The target is a DUF6922 domain-containing protein from the Microgenomates group: MAKLPSFLKRYFWDVKFSNLDSKKRSTYIIERLLELGNINALHWVFKKYPQTTIKQIICQSPALSKKTANFWSLILDIPKNQIRCLQPDFQKIHKAIWPY

The starting binder is an antibody Fv: VH: QVQLQESGPGLVAPSQSLSITCTVSGFSLTLFNINWVRQPPGKGLEWLGMIWSDGRTYYNSALKSRLSISKDNSKSQVFLKMNSLHTDDTARYYCARMLILIIQYWGQGTTVTVSS VL: DIVLTQSPASLSASVGETVTITCRASGNIDDDLAWYQQKQGKSPQLLVYYGGNLADGVPSRFSGSGSGTQYSLKINSLQPDDFGSYYCQHTYSTPYTFGGGTKLEIK

This is the structural model for those sequences.
């Protein structure tokens, strides 16, 4: 089980932190830390995962806020037309399926 | 598209000062750190220092007394100044963009020769 | 200051061979290590960052490995375009020093 370092615990209040696997839950972990992480958390993310993986998740994520997606577009030099949640016709999936 | 371009004096006399300008485009200096690196002819790379997105500076300890790095965010320019030049300061000088301890984008470099 | 000792200083090899270049740090650098390729007259180009992550567009025949104080760059099946100079650099603490370089030449 590929565990996360304990200093990241504060970002994962909605799950049992000791059960997070950095390989099996990589999308969830990357999304959360790109949205909320401080500089130390981001250093860990970019050390742990290849930039190609991180960019792919940014492009495909339905969960990133528009503010966060715009920021990482600038930082990682990703054209905005490749980012799903920045497209004019985008709707978040839990609005359509999970009204809470 | 990310670009960095160094512009310097070419030839400088010993004991004088060197000033090099790094002009950047395709990104904001408020988001990225800029590193300075030099390479003497036929020799390896030497890290000189950096300026952070927030303006803090860090220098190679061996050169710290002679170096100054500054920037103008509105002009997209970073400046390297080196005082009290010696002939062994002859090198190609590069600026490079860093994010989260990764340097991926380098300028083409500018050659400075220190000679009388 | 952390010193990076890079070896060998020069290396001759043939197209198709596999080569390994090493970088030893004088103290722990915790995978904050990058590898660069520099061709004659050109700027350095990033190959590997954080010890083992390939930069965008770098062929998979390049690989980085190691941890702590010992790091390696391996090039499988050398191509003509791979000849040039290679440098390691750490970013664990300032100054962000480079290794002395390895010149890879065609045999």
């Amino acid at each position: 089980m590929a565990k996360l370092p304990s200093f990241l615990k504060r970002y994962f209040w909605d799950v049992k932190f000791s059960n997070l696997d950095s390989k099996k839950r990589s999308t969830y972990i990357i999304e959360r830390l790109l949205e909320l992480g401080n500089i130390n958390a981001l250093h860990w993310v970019f050390k742990k995962y290849p930039q190609t993986t991180i960019k792919q998740i940014i492009c495909q994520s339905p969960a990133l806020s528009k503010k966060t997606a715009n920021f990482w577009s600038l930082i990682l030099d990703i054209p905005k037309n490749q980012i799903r949640c920045l497209q004019p016709d985008f709707q978040k999936i839990h609005k359509a399926i999970w009204p809470y | 598209q990310v670009q960095l371009q160094e512009s310097g004096p070419g030839l400088v006399a010993p004991s004088q000062s060197l000033s090099i300008t790094c002009t950047v485009s395709g990104f904001s200096l408020t988001l990225f750190n800029i590193n300075w690196v030099r390479q003497p002819p036929g020799k390896g790379l030497e890290w000189l220092g950096m300026i952070w997105s927030d303006g803090r500076t860090y220098y190679n300890s061996a050169l710290k007394s002679r170096l100054s790095i500054s920037k103008d965010n509105s002009k997209s320019q970073v400046f390297l100044k080196m005082n009290s030049l010696h002939t062994d300061d002859t090198a190609r000088y590069y600026c490079a963009r860093m994010l989260i301890l990764i340097i991926q984008y380098w300028g083409q470099g500018t050659t400075v020769t220190v000679s009388s | 200051d952390i010193v990076l000792t890079q070896s060998p200083a020069s290396l001759s090899a043939s197209v198709g061979e596999t080569v390994t270049i090493t970088c030893r740090a004088s103290g722990n650098i915790d995978d904050d290590l990058a590898w660069y390729q520099q061709k004659q007259g050109k700027s350095p180009q990033l190959l590997v960052y954080y010890g083992g992550n390939l930069a965008d567009g770098v062929p998979s025949r390049f690989s980085g490995s190691g941890s702590g104080t010992q790091y390696s760059l391996k090039i499988n099946s050398l191509q003509p375009d791979d000849f040039g100079s290679y440098y390691c650099q750490h970013t664990y603490s300032t100054p962000y020093t480079f290794g002395g370089g390895t010149k890879l030449e065609i045999k």

Binder residues are marked HC (heavy chain) or LC (light chain), unmarked residues belong to the target, and numbering runs sequentially along each chain. All structures and outcomes are computed predictions and may not reflect real binding.

The site is largely helical and spans two stretches, Leu42 to Lys55 and Phe71 to Asp77. In the first, His43 and Phe46 meet the third heavy-chain loop and LC Tyr50, while Lys47 and Lys55 pair with light-chain aspartates. In the second, Ile75 lies against nonpolar heavy-chain residues and Asp77 pairs with HC Arg97. Each mutant is built on and compared with the template, the best design so far, and its mutations are discarded unless it becomes the new template.

HC Phe32→Trp enlarges an aromatic residue that rests against Ile75 from the first heavy-chain loop. Predicted binding is worse than that of the template. The tryptophan still meets Ile75, and HC Gln104 gains a hydrogen bond to Gln51, so the contacts do not explain the loss. The indole may be too bulky to sit comfortably here.

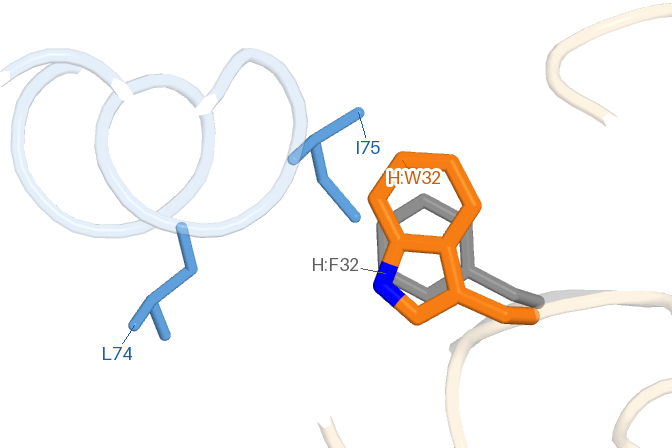
HC Phe32→Trp beside Leu74 and Ile75, with the old side chain gray, the new one orange and target residues blue. Throughout, dashed lines are the polar contacts of just the one model drawn; the description keeps to bonds found in a majority of the models.

LC Tyr50→Phe + LC Asn53→His alters the second light-chain loop, where the tyrosine lies against His43, Phe46 and Lys47 and the asparagine hydrogen-bonds to the Lys47 backbone. Engineered into the template, the pair is predicted to tighten binding, and this mutant becomes the template. Phenylalanine keeps the ring contacts, while histidine keeps the hydrogen bond and also reaches Tyr49 and Pro50. That added packing may account for the gain, although neither mutation is tested alone.

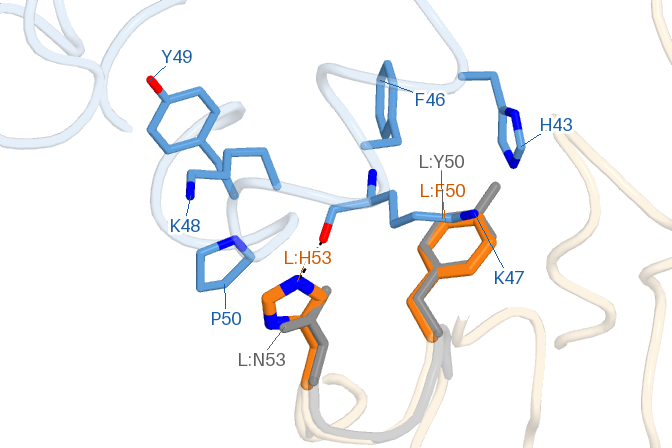
LC Tyr50→Phe and LC Asn53→His with His43, Phe46, Lys47, Tyr49 and Pro50.

HC Leu31→Arg + HC Ile100→Gln + LC Phe50→Gln makes three nonpolar residues polar. The leucine touches Ile75, the isoleucine Leu42, His43 and Phe46, and the phenylalanine His43, Phe46 and Lys47. The prediction flags a possible large loss of affinity. The mutant cannot be placed reliably on the target, so its contacts are unknown. Charged and amide groups are costly to bury and probably cover these surfaces poorly.

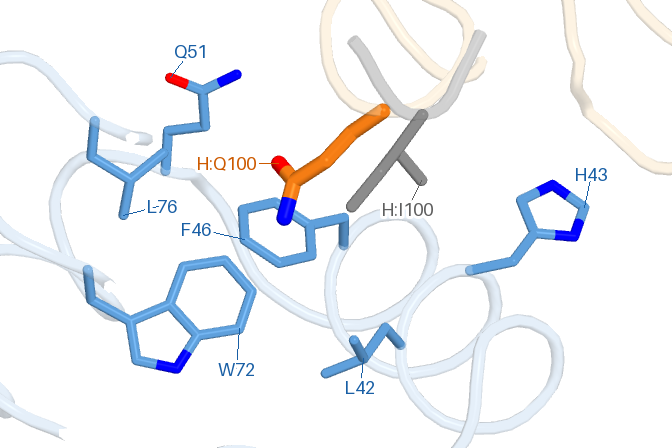
HC Ile100→Gln laid onto the template's pose, near Leu42, His43, Phe46 and Trp72.

LC Asp56→Asn neutralizes the residue that forms a salt bridge with Lys55. In sum, the change is predicted to be neutral, and the template keeps its aspartate. The asparagine makes no lasting contact with the target, which suggests that the bridge contributes little, as is common for ion pairs exposed to water.

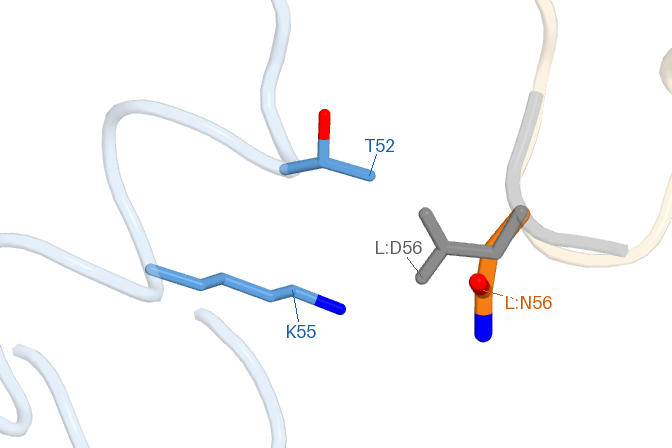
LC Asp56→Asn with Thr52 and Lys55.

HC Tyr105→Pro + LC Tyr49→Leu + LC Phe50→Tyr replaces three aromatic residues. HC Tyr105 grazes Asp77, the framework residue LC Tyr49 lies against Gln51 and hydrogen-bonds to its backbone, and LC Phe50 covers His43, Phe46 and Lys47. Binding is expected to be far worse than that of the template. No dependable bound structure emerges. Leucine cannot supply the side-chain hydrogen bond, and proline may distort its loop, but the effects cannot be separated.

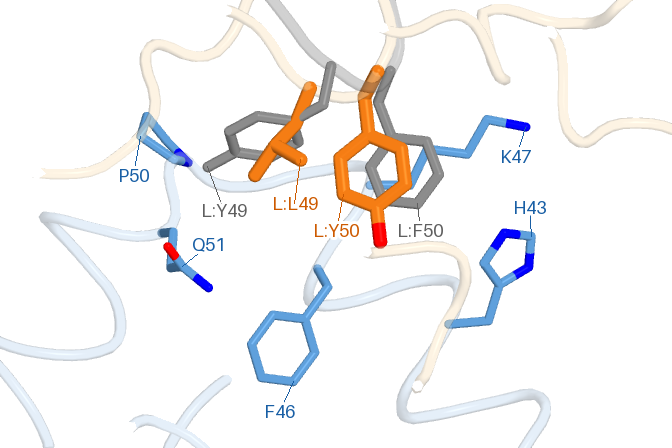
LC Tyr49→Leu and LC Phe50→Tyr with His43, Phe46, Lys47, Pro50 and Gln51.

HC Asn33→Asp + LC Phe50→Tyr adds a charge at a position without steady target contact and returns a hydroxyl to the ring on His43, Phe46 and Lys47. Introduced into the template, the pair greatly loosens modelled binding. The aspartate stays out of contact and the tyrosine keeps the ring's partners, while HC Ile100 loses Leu42. Such modest changes do not readily explain so large a loss.

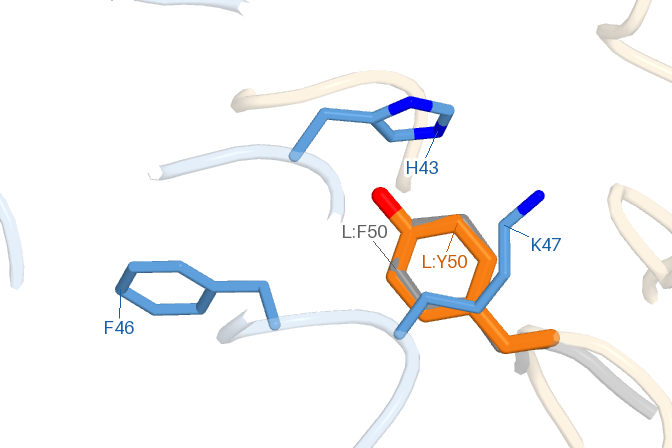
LC Phe50→Tyr with His43, Phe46 and Lys47.

HC Phe32→Val + HC Ile102→His shrinks a residue resting on Ile75 and replaces one that brushes Gln51. The calculation points to a large drop in affinity. Valine only skims Ile75, and histidine remains marginal at Gln51. Elsewhere HC Leu31 gains Leu74, HC Leu99 gains Leu76 and HC Arg97 hydrogen-bonds to the Ile75 backbone, while HC Ile100 loses Leu42. Valine may be too short, though the histidine could share the blame.

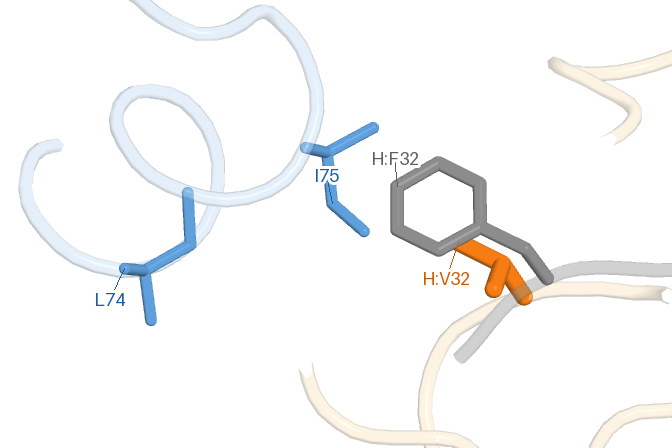
HC Phe32→Val with Leu74 and Ile75.

LC Asp32→Lys + LC Phe50→Trp reverses the charge of a residue that hydrogen-bonds to His43 and pairs with Lys47, and enlarges the ring against those residues and Phe46. The predicted result is a major setback. The complex cannot be modelled with confidence. A lysine facing Lys47 would plausibly turn attraction into repulsion, and tryptophan may crowd the same patch.

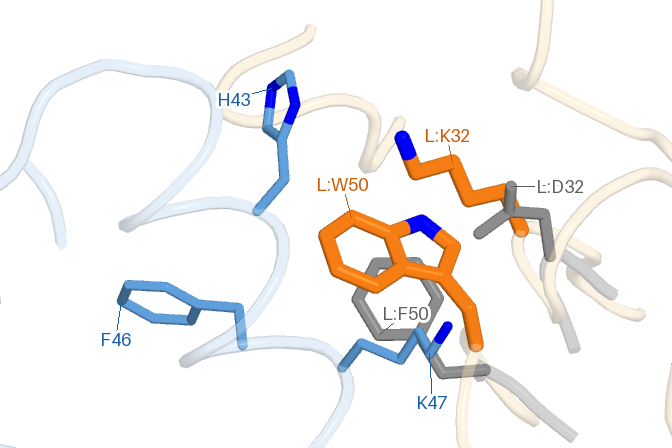
LC Asp32→Lys and LC Phe50→Trp with His43, Phe46 and Lys47.

HC Phe32→Leu + HC Tyr105→Leu + LC Asp30→Asn changes a residue on Ile75, another at the edge of Asp77, and an aspartate that holds Lys47 by a salt bridge and a backbone hydrogen bond. Computed binding is far worse than that of the template. The binding geometry is left uncertain. Removing negative charge beside Lys47 is a plausible cause, although this mutant does not isolate it.

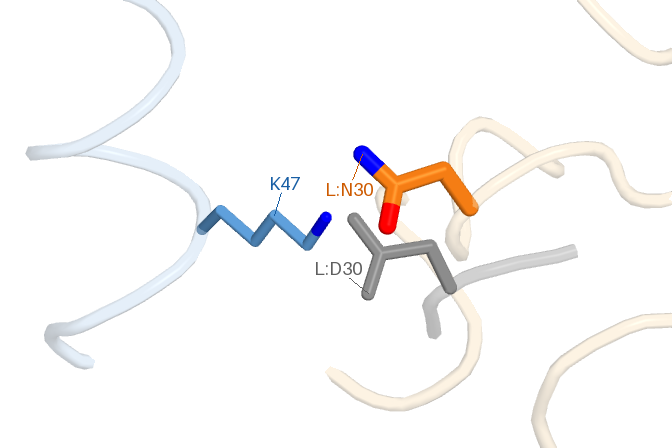
LC Asp30→Asn with Lys47.

HC Leu99→Val shortens a residue of the third heavy-chain loop that touches Ile75. Placed in the template, the mutation is expected to tighten binding, and it is carried forward. Valine still meets Ile75, but its neighbours rearrange: HC Leu31 moves from Ile75 to Leu74, and HC Ile100 exchanges Leu42 and His43 for Trp72. The smaller, β-branched side chain may let the loop settle more favorably against this nonpolar surface.

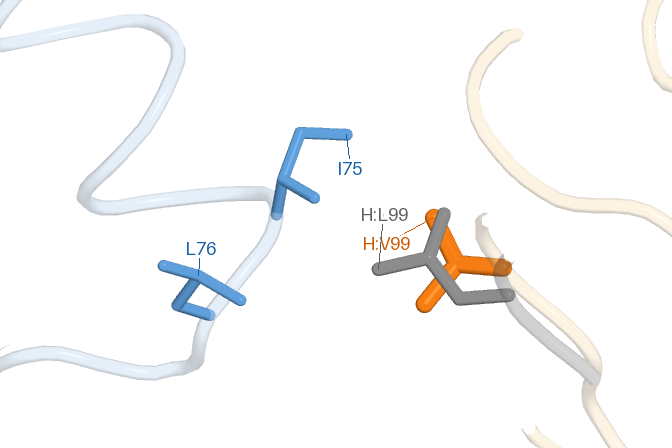
HC Leu99→Val with Ile75 and Leu76.

HC Leu101→Arg puts a long, positive side chain where leucine lies against His43. The prediction flags a possible steep loss of affinity. Arginine hardly reaches His43, the binder shifts on the target, HC Ile100 loses Trp72, and LC Phe50 loses His43. The position seems to need compact nonpolar packing, and a positive charge may be unwelcome on a surface that also carries Lys47.

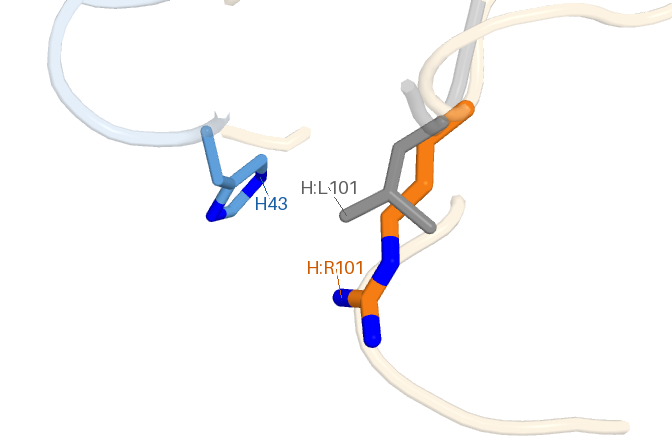
HC Leu101→Arg with His43.

HC Phe32→Leu + LC Ile29→Val + LC Gly52→Lys changes the aromatic residue on Ile75 and two positions with no regular target contact. Overall this is a predicted improvement, and all three mutations enter the template. Leucine maintains the packing against Ile75, valine remains out of contact, lysine just reaches Lys47, and HC Ile100 regains Leu42. No single mutation can be credited. Leucine does appear acceptable at HC 32, so the earlier loss with it probably arose from the accompanying mutations.

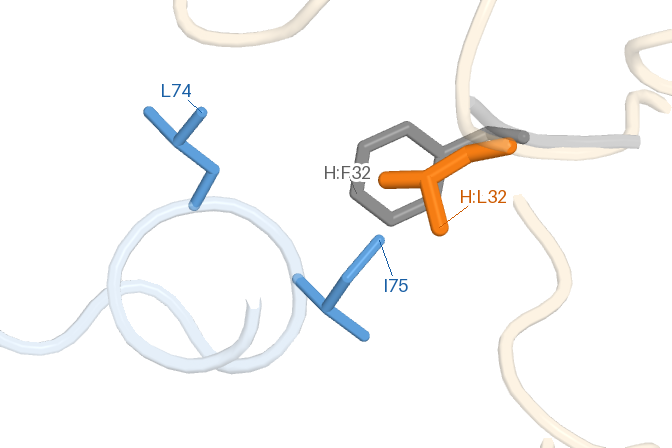
HC Phe32→Leu with Leu74 and Ile75.

LC Phe50→Tyr + LC His53→Leu alters the ring on His43, Phe46 and Lys47, together with the histidine that hydrogen-bonds to the Lys47 backbone and touches Tyr49 and Pro50. Modelled binding is worse than that of the template. Tyrosine preserves the ring contacts, but leucine retains only Pro50. The missing hydrogen bond and packing are likely causes, though a cost from the hydroxyl cannot be excluded.

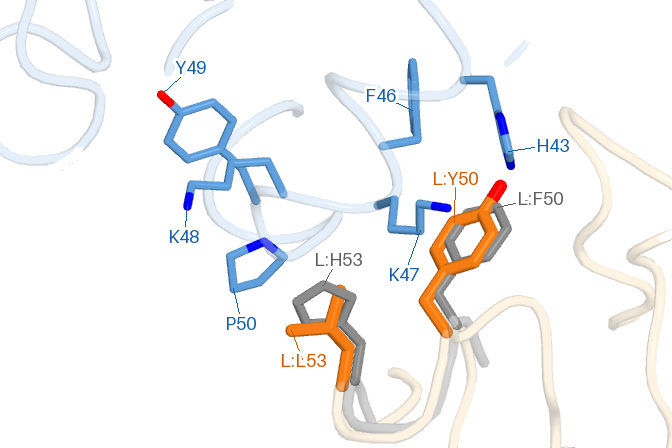
LC Phe50→Tyr and LC His53→Leu with His43, Phe46, Lys47, Tyr49 and Pro50.

HC Leu101→Arg + LC Gly51→Ala replaces the leucine on His43 and adds a methyl group at a position lacking steady target contact. Built into the template, the pair is predicted to loosen binding sharply. No trustworthy arrangement of the complex is found. The arginine, which is damaging alone, is probably sufficient to explain this.

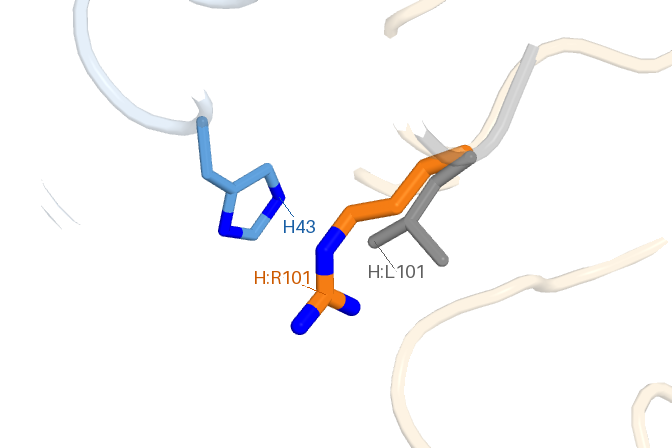
HC Leu101→Arg laid onto the template's pose, beside His43.

HC Leu31→Met + HC Arg97→Phe exchanges the leucine on Leu74 and Ile75 and the arginine paired with Asp77. The calculation signals a large affinity loss. The mutant's position on the target is unresolved. Methionine is a fairly conservative replacement, so suspicion falls mainly on the phenylalanine, which cannot form the salt bridge and may disturb the base of its loop.

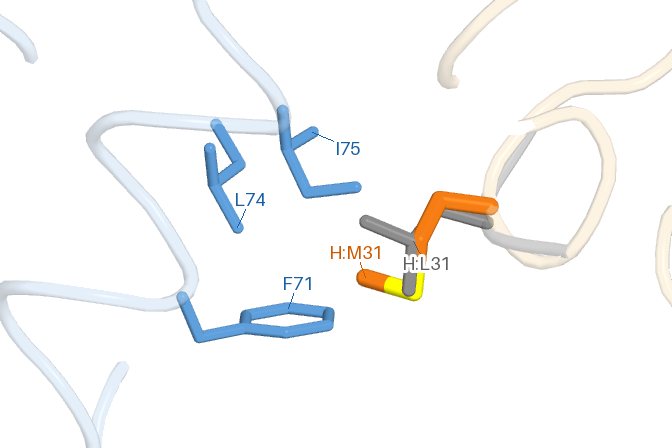
HC Leu31→Met laid onto the template's pose, near Phe71, Leu74 and Ile75.

HC Gln104→Lys adds a positive charge at a loop position that makes no persistent contact with the target. The expected effect is neutral, and the template is unchanged. Lysine likewise finds no partner, which probably explains why it is tolerated.

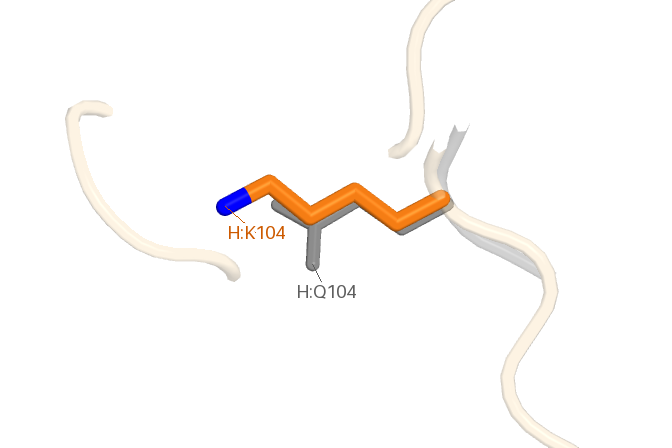
HC Gln104→Lys, with no target residue close enough to be drawn.

HC Ser53→Lys + HC Leu101→Arg + LC Gly51→Ala combines replacement of the leucine on His43 with mutations at two positions that do not steadily touch the target. Predicted binding is far worse than that of the template. No reliable complex is obtained. The shared arginine is again the likeliest cause, and the other mutations do not compensate for it.

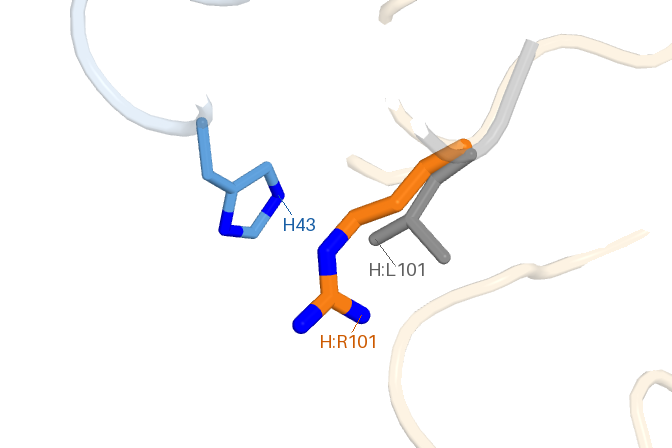
HC Leu101→Arg from this triple mutant laid onto the template's pose, beside His43.

The best design overall carries HC Phe32→Leu + HC Leu99→Val + LC Ile29→Val + LC Tyr50→Phe + LC Gly52→Lys + LC Asn53→His. It is predicted to bind far better than the starting antibody, through a confidently modelled interface.

Its sequence is: VH: QVQLQESGPGLVAPSQSLSITCTVSGFSLTLLNINWVRQPPGKGLEWLGMIWSDGRTYYNSALKSRLSISKDNSKSQVFLKMNSLHTDDTARYYCARMVILIIQYWGQGTTVTVSS VL: DIVLTQSPASLSASVGETVTITCRASGNVDDDLAWYQQKQGKSPQLLVYFGKHLADGVPSRFSGSGSGTQYSLKINSLQPDDFGSYYCQHTYSTPYTFGGGTKLEIK

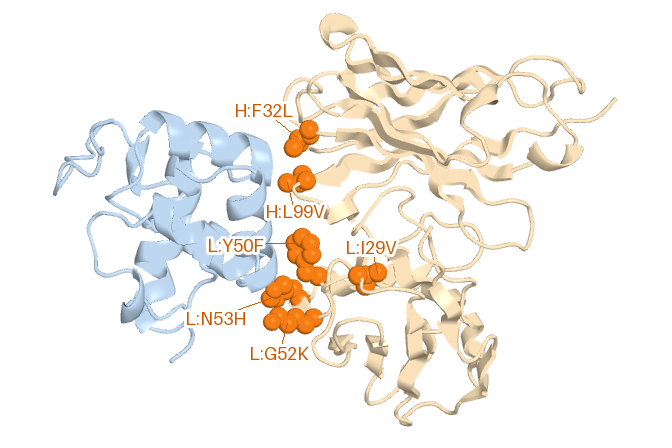
The final complex, with the target pale blue, the binder pale orange and side chains that differ from the start as orange spheres.

For this target, the predictions favor moderately sized nonpolar side chains on the heavy chain: leucines at HC 31 and 32 against the Leu74–Ile75 patch, isoleucine at HC 100 against Leu42 and Phe46, and leucine at HC 101 against His43. Valine at HC 99 is the only gain traced to a single mutation, and it may act through loop shape, since it is not among the final design's steady contacts. On the light chain, they favor Phe at LC 50 over His43, Phe46 and Lys47, together with His at LC 53, which combines a hydrogen bond to the target backbone with packing against Tyr49 and Pro50.

They also favor keeping LC Asp30 and LC Asp32 around Lys47, HC Arg97 opposite Asp77, and LC Tyr49 at the Gln51 backbone, although this evidence comes from combined mutations. The charge at LC 56 appears dispensable, and HC 104 tolerates lysine. The clearest choices to avoid are arginine at HC 101 and tryptophan at HC 32. Less directly, the predictions argue against making the nonpolar contacts polar or weakening the negative charge around Lys47.